Scientist: The target is a DUF2170 domain-containing protein from Gammaproteobacteria, possibly just one domain of it: MNTQDLAIRFSELNGYQGYDFDCQLIPGDTDVLQIVVSDFEELPVYISTTETQILCISYLWSEDEVEQAKRAEMMELMLEINIPMPLSAFSKIGDKYVIFGALMADSSFEDIVHEVITLAENSVEAISAMTDFLK

The starting binder is a nanobody: QVQLQESGGGLVQPGGSLRLSCAASGFTFSLYRMRWYRQAPGEEREFVAFILAASGVTNYADSVKGRFTISRDNGKNTLYLQMNSLKPEDTAVYFCVAIDGFANKSWGQGTQVTVSS

In silico complex, binder last:
């Protein structure tokens, strides 16, 4: 299921567990689907697909926002949180701190929707929990 | 194109109050995270406050907690900073910052706040 197929499937959802979804394809070298989940509009989820996986990503903050004296402590805490945080893990892409979830390429649409909602919820909690490390 | 214009700065005595505004245009305001930063003469820019409107989460630099309040009105595409109990160390240029879904920042031009007796 590619990003265009997912966009159609998400647009055909008539609410899911009390959430609405707004989807937009972002053109580029690799197609990316932006999903805005109701109640979490400021922290969209970005979906890309490969032959092996569906990757869901939310962007949290950039490196220039990190208090450098606390950077090592922040990264240690992120590693510790990766285990109890459901269906999501902290990582970096270039200068951006993210949380992400990876699904098998043949995952059901329902599992993909559940991952998107969980990632949106976790992104809000991550911003709230990590403010002491930011400047 | 993201456009941010701060206003409401000025000269005020210690203990006074100011309300800063940041008018936003050229983007869907409700989809952006918003922050205030400030820069004192000869210093680096420093964080003041942020608001995550969807969840109601706010946070403040320790130096302004209890004195400053960040808020936003998505119907007016405007970010606010209420500054009370102002001190000389609050003297700075104050910047409005909008953060997109990729965590990229767009900066306003700034508004000068001067606190002196």
């Amino acid at each position: 299921m590619n990003t265009q197929d997912l966009a159609i499937r998400f647009s055909e959802l008539n609410g899911y567990q009390g959430y609405d979804f707004d989807c937009q394809l972002i053109p580029g070298d690799t197609d990316v689907l932006q999903i805005v989940v109701s109640d979490f509009e400021e922290l969209p989820v970005y979906i890309s697909t490969t032959e092996t996986q569906i990757l869901c990503i939310s962007y949290l903050w950039s490196e220039d926002e990190v208090e450098q004296a606390k950077r090592a402590e922040m990264m240690e805490l992120m590693l510790e949180i990766n285990i109890p945080m459901p269906l999501s893990a902290f990582s970096k892409i270039g200068d951006k701190y993210v949380i992400f979830g990876a699904l098998m390429a043949d995952s059901s649409f329902e599992d993909i929707v559940h991952e998107v909602i969980t990632l949106a919820e976790n992104s809000v909690e991550a911003i709230s929990a990590m403010t002491d490390f930011l400047k | 194109q993201v456009q941010l214009q701060e206003s409401g700065g000025g000269l005020v005595q210690p203990g006074g109050s100011l309300r800063l505004s940041c008018a936003a245009s050229g983007f869907t305001f409700s989809l952006y995270r918003m922050r205030w930063y400030r820069q004192a003469p000869g210093e680096e820019r420093e964080f003041v406050a942020f608001i995550l409107a969807a969840s109601g989460v706010t946070n403040y630099a320790d130096s302004v907690k209890g004195r400053f309040t960040i808020s936003r009105d998505n119907g007016k595409n405007t970010l606010y900073l209420q500054m009370n109990s102002l001190k000389p160390e609050d003297t700075a240029v104050y910047f409005c910052v909008a953060i997109d879904g990729f965590a990229n920042k767009s900066w306003g031009q700034g508004t000068q706040v001067t606190v002196s007796s």

How does it sit?

Colleague: Every structure and outcome here comes from computation, with nothing measured in the lab. Numbering runs sequentially along each chain, without an antibody scheme.

CDR1 and CDR2 meet the target's loop at E41, E42 and L43, and CDR2 also lies against the target's helix at V124, I127, S128 and T131. CDR3 contacts the target's strands at Y46, Y59, W61 and K96. The binder's R35 and K105 pair with the target's E65 and D64, while framework residues Y37 and F47 meet the target's terminal K135. This design is our initial template, the one a substitution has to beat.

Scientist: The first step is L31F, in CDR1, where the leucine rests against the target's E41. What happens?

Colleague: It scores above the start, so L31F becomes the template. The phenylalanine keeps the contact with E41 and also reaches the target's V36, while the binder's S30 gains a hydrogen bond to E41. The added reach probably helps by covering a nonpolar spot beside the acidic loop.

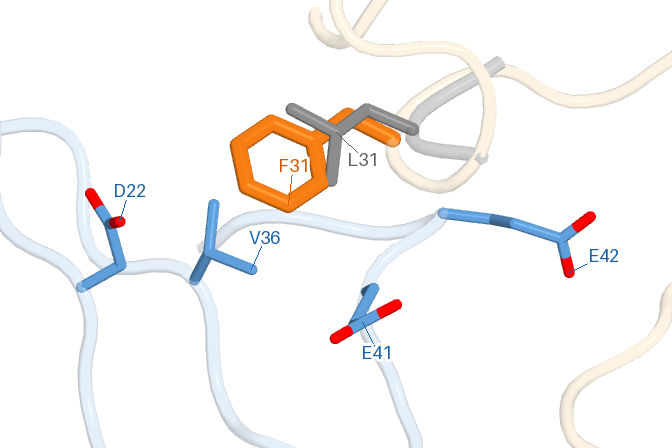
L31F near the target's V36 and E41, with the old side chain gray, the new one orange and target residues blue. Dashes in these pictures mark polar contacts in a single prediction; the discussion ignores those that don't recur across predictions.

Scientist: In the template, A54 of CDR2 touches the target's F40 and hydrogen-bonds through its backbone to E42. What about A54L?

Colleague: That is a large predicted loss, and no reliable binding arrangement emerges. With the backbone so close to the target's loop, there may be room for a methyl group but not a leucine.

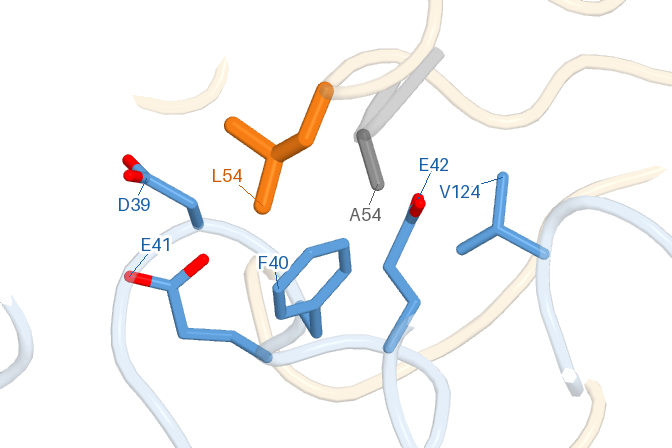
A54L beside the target's F40, E42 and V124.

Scientist: R35, in CDR1, forms a salt bridge with the target's E65 and a hydrogen bond to the backbone of K135. How does R35Y fare?

Colleague: It scores far below the template. The tyrosine only grazes the target's I127, and both arginine interactions disappear. The binder's K105 picks up contact with E65, but S30, L52 and A54 each lose a contact with the target's acidic loop. A neutral ring presumably cannot replace a long, positive side chain between these partners.

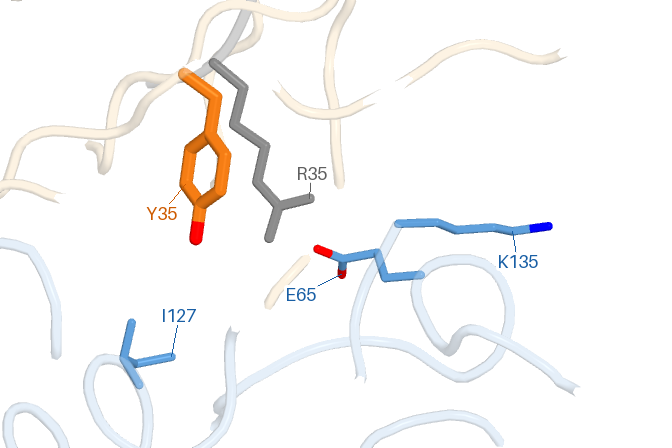
R35Y with the target's E65, I127 and K135.

Scientist: Also in CDR1, R33 lies against the target's E42, L43 and I127 and hydrogen-bonds to the backbone of Y59 and L60. What does R33K do?

Colleague: It is predicted to diminish binding sharply, leaving the nanobody without a dependable placement. Lysine keeps the charge, so charge alone seems insufficient. Arginine's flat guanidinium group can donate hydrogen bonds in several directions, which may be what that stretch of target backbone needs.

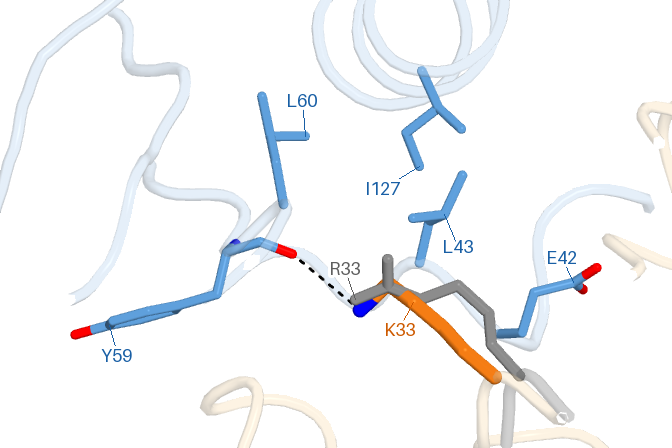
R33K among the target's E42, L43, Y59, L60 and I127.

Scientist: Back at position 31, the template's phenylalanine covers the target's V36 and E41. Suppose we make F31D.

Colleague: That is expected to hurt badly. The aspartate hardly meets the target's E41 and E42, and the binder shifts. Its S30 loses the bond to E41, Y37 the bond to K135, and L52 the contact with L43. A short, negative side chain likely gives up V36 while being repelled by the glutamates.

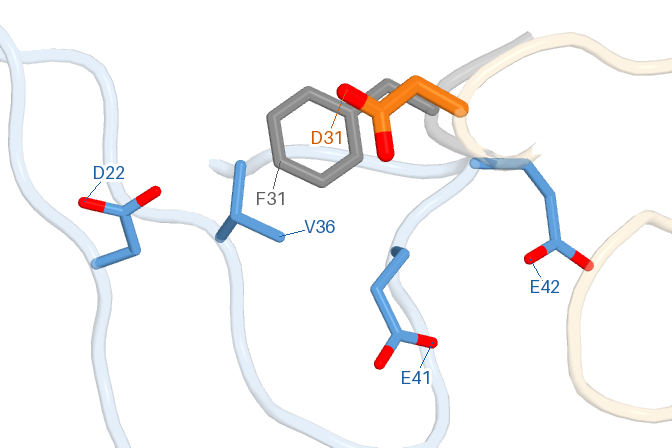
F31D near the target's D22, V36, E41 and E42.

Scientist: In CDR3, F102 nestles against the target's I26, Y46 and Y59, with a backbone hydrogen bond to K96. What comes of F102P?

Colleague: A heavy predicted loss, with no trustworthy model of the complex. Proline removes the aromatic ring, lacks a backbone NH and restricts the loop's shape. Any of these could matter, and this step cannot separate them.

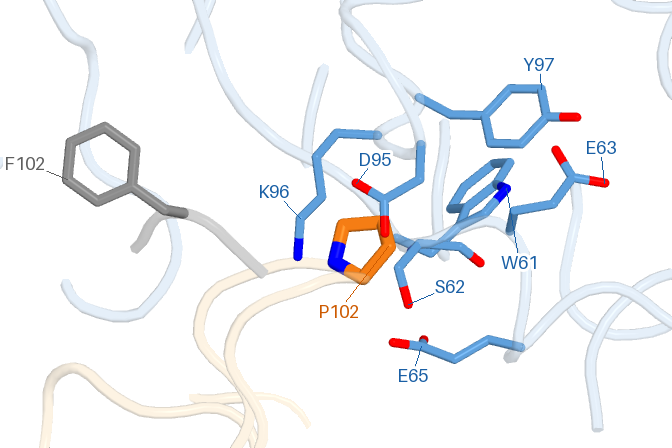
F102P laid onto the template's pose, with the target's W61, S62 and K96 among the residues drawn.

Scientist: Its neighbor A103 sits on the target's W61 and also bonds to K96 through its backbone. And A103S?

Colleague: It scores well below the template, a large drop. Yet serine keeps both interactions and adds a backbone hydrogen bond to the target's S62, and the binder's K105 gains contact with E65. The contacts don't explain the result. One possibility is that a hydroxyl is costly to bury against the tryptophan.

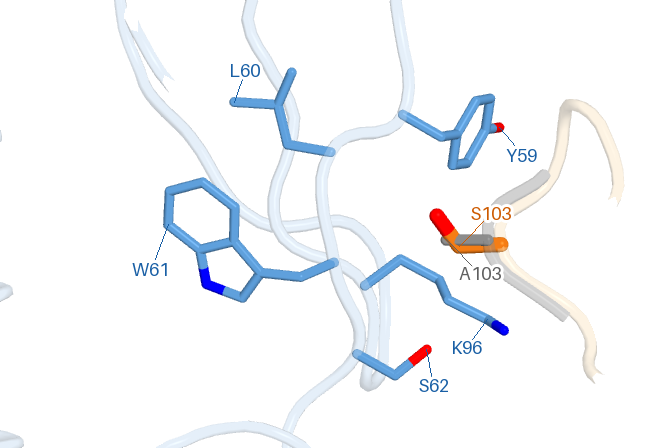
A103S beside the target's W61, S62 and K96.

Scientist: What if F31S replaces the ring that lies on the target's V36 and E41?

Colleague: That is a predicted loss, though milder than with aspartate. Serine only brushes the target's E41 and E42, V36 is left uncovered, and the binder's S30 loses its hydrogen bond. Comparing the two suggests that shortening this side chain is costly, and that a negative charge adds to the cost.

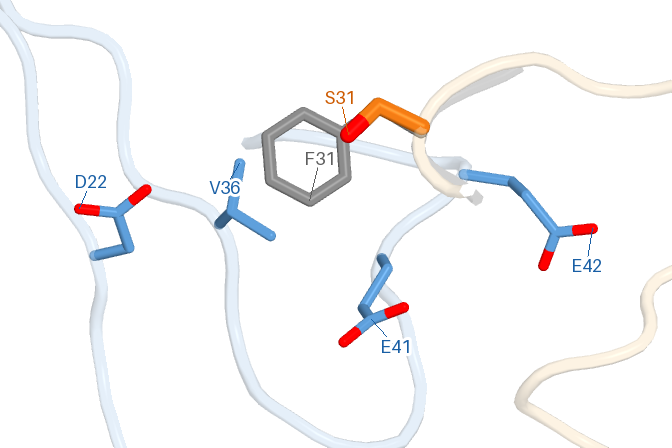
F31S with the target's D22, V36, E41 and E42.

Scientist: Take R33W, at the arginine that bonds to the target's Y59 and L60 backbone and touches E42, L43 and I127. How does it score?

Colleague: Far below the template, and the prediction cannot settle on a binding position. Tryptophan is flat and can donate a hydrogen bond, but it is bulky and neutral, so it probably cannot reproduce arginine's fit.

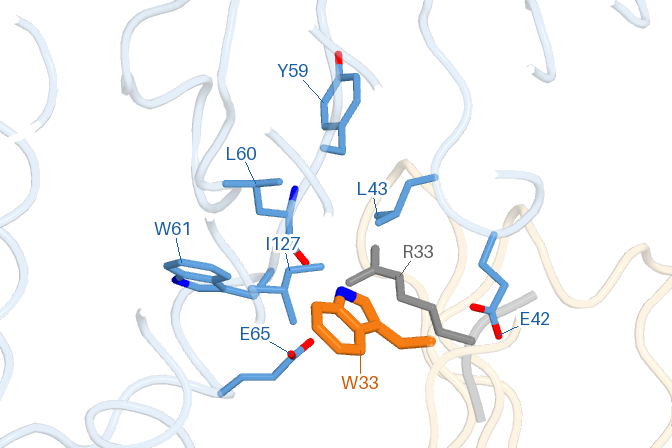
R33W laid onto the template's pose, near the target's E42, L43, Y59, L60 and I127.

Scientist: L52, in CDR2, spans the target's E42 and L43 in the loop and V124 and I127 in the helix. What is the effect of L52M?

Colleague: It is expected to hurt. Methionine retains E42, L43 and I127 but lets go of V124. The binder also loses the S30 hydrogen bond to E41 and the salt bridge from framework R72 to E42. Leucine's branched shape may fill the space between loop and helix better than a straight, flexible chain.

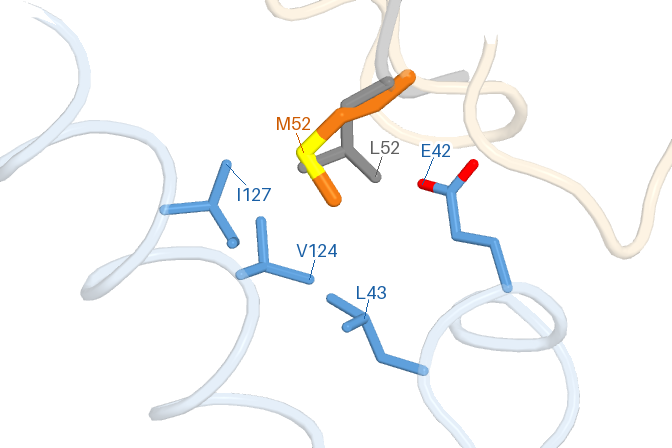
L52M amid the target's E42, L43, V124 and I127.

Scientist: And R33L, where the arginine has those contacts with the target's E42, L43 and I127 and the backbone of Y59 and L60?

Colleague: The predicted loss is severe, with no convincing bound arrangement. Leucine offers a nonpolar surface but no side-chain hydrogen bonds. Together with lysine and tryptophan, it suggests that this site needs arginine's combination of length, charge and bonding geometry.

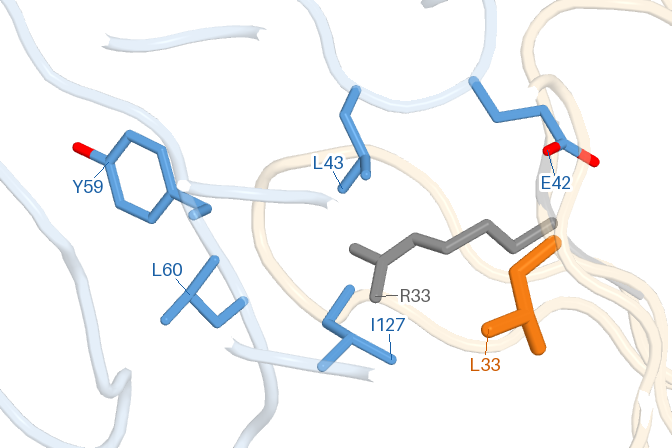
R33L laid onto the template's pose, with the target's E42, L43, Y59, L60 and I127.

Scientist: G101, in CDR3, makes a backbone hydrogen bond to the target's Y46. Where does G101D land?

Colleague: Far beneath the template in score, and its placement on the target is uncertain. Aspartate adds both bulk and negative charge near the target's E42. It may also disfavor a backbone bend that glycine adopts easily.

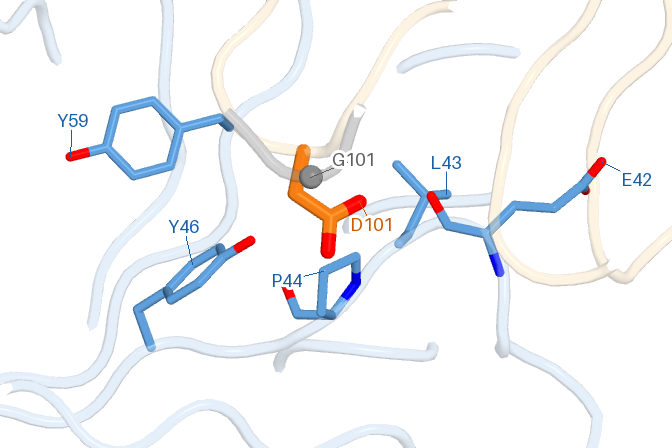
G101D laid onto the template's pose, near the target's E42, P44 and Y46.

Scientist: K105, also in CDR3, forms a salt bridge with the target's D64. What about K105N?

Colleague: That is predicted to diminish binding greatly, and no credible complex results. Asparagine is shorter and uncharged, so the likely cost is the lost pairing with the target's acidic D64 and E65 patch.

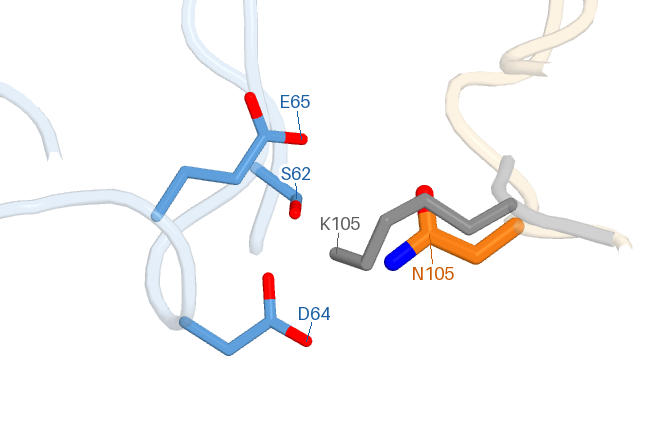
K105N laid onto the template's pose, beside the target's S62, D64 and E65.

Scientist: Consider G101I, at the glycine whose backbone bonds to the target's Y46. What is the outcome?

Colleague: It is expected to hurt a great deal, again without a reliable placement. Since a nonpolar side chain and an acidic one both fare poorly, the simplest inference is that this position needs glycine's small size or flexibility.

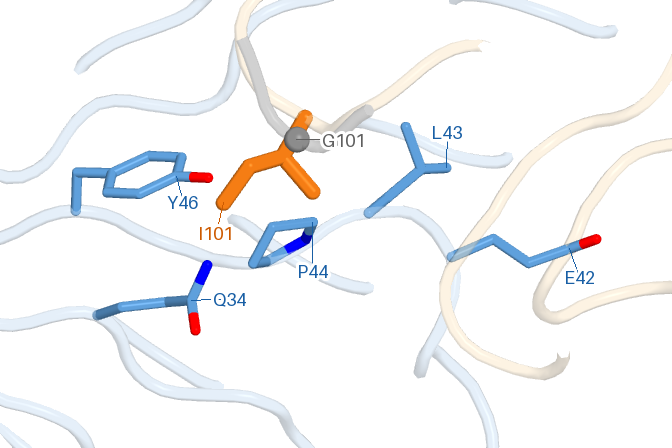
G101I laid onto the template's pose, near the target's L43, P44 and Y46.

Scientist: Y32, in CDR1, makes only glancing contact with the target's E42. How does Y32R do?

Colleague: It brings a large predicted loss. The arginine scarcely reaches E42 either, so its own contacts explain little. Elsewhere, the binder's S30, F31 and L52 lose their respective contacts with the target's E41, V36 and L43. The tyrosine may support the shape of CDR1 and so position its neighbors.

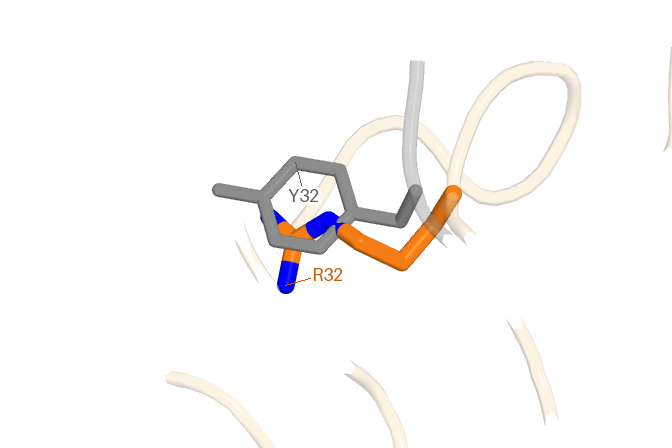
Y32R, with no target residue close enough to be drawn.

Scientist: V57, in CDR2, leans on S128 of the target's helix. What happens with V57Y?

Colleague: It scores below the template. The tyrosine still lies on S128 and finds no new partner. The contacts offer no clear reason for the drop, though the extra bulk apparently earns nothing here.

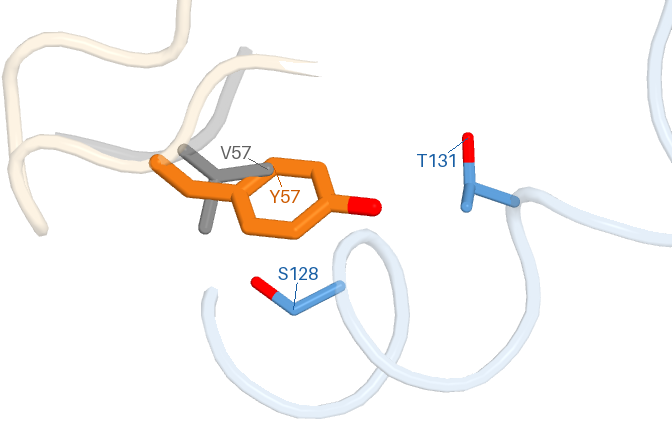
V57Y next to the target's S128 and T131.

Scientist: What about F31K, replacing the phenylalanine on the target's V36 and E41?

Colleague: That is predicted to boost binding, and it becomes the template. Lysine keeps the contact with V36 and forms a salt bridge with the target's D22, although it no longer rests on E41 and the binder's L52 loses contact with L43. Its long hydrocarbon stem probably stands in for the ring while its positive tip suits the acidic surroundings. That fits the whole series, in which phenylalanine and lysine reach V36 and leucine, serine and aspartate do not.

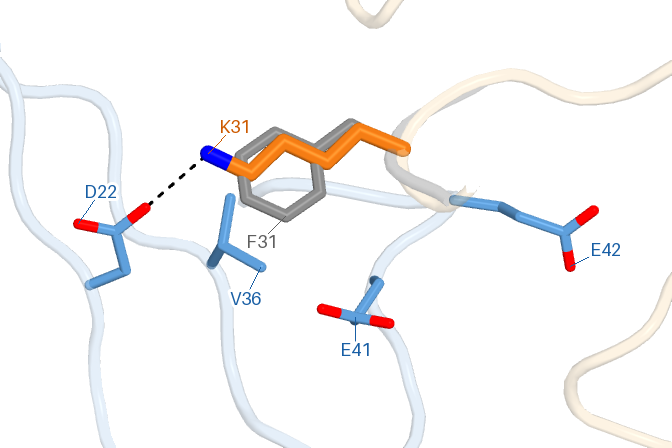
F31K with the target's D22, V36, E41 and E42.

Scientist: Which design is best overall?

Colleague: The one carrying L31K as its only difference from the start, reached through L31F and then F31K. It scores far above the starting design, and its interface is predicted with confidence. Its sequence is: QVQLQESGGGLVQPGGSLRLSCAASGFTFSKYRMRWYRQAPGEEREFVAFILAASGVTNYADSVKGRFTISRDNGKNTLYLQMNSLKPEDTAVYFCVAIDGFANKSWGQGTQVTVSS

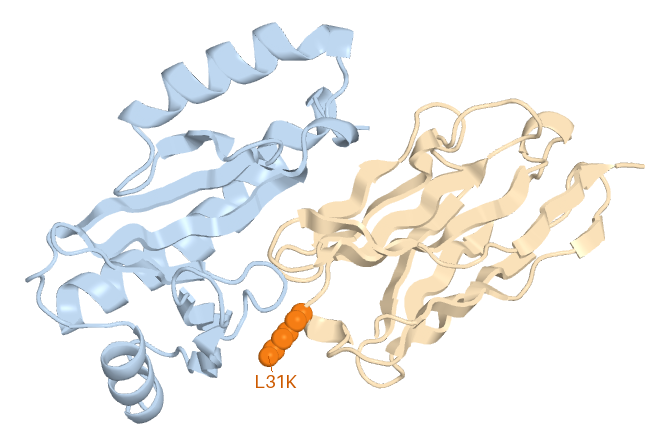
The whole final complex, with the target pale blue, the binder pale orange and the changed side chain, K31, as orange spheres.

Scientist: So what does this target want from a binder?

Colleague: The predictions favor long, positive side chains placed where they reach specific partners: the binder's K31 for the target's D22 and V36, R35 for E65 and K135, and K105 for D64. At binder position 33 they favor arginine in particular, bonding to the backbone of the target's Y59 and L60.

They also favor a close nonpolar fit, with the binder's branched L52 between the target's loop and helix and its aromatic F102 against I26, Y46 and Y59. The binder's A54, G101 and A103, whose backbones bond to the target, do best left small, and V57 gains nothing from a ring.

They argue against short or acidic residues at binder position 31, proline at 102, a hydroxyl at 103, and removing the positive charge at 35 or 105. Adding positive charge is no general remedy either, since Y32 is better kept than swapped for arginine, even though it hardly touches the target.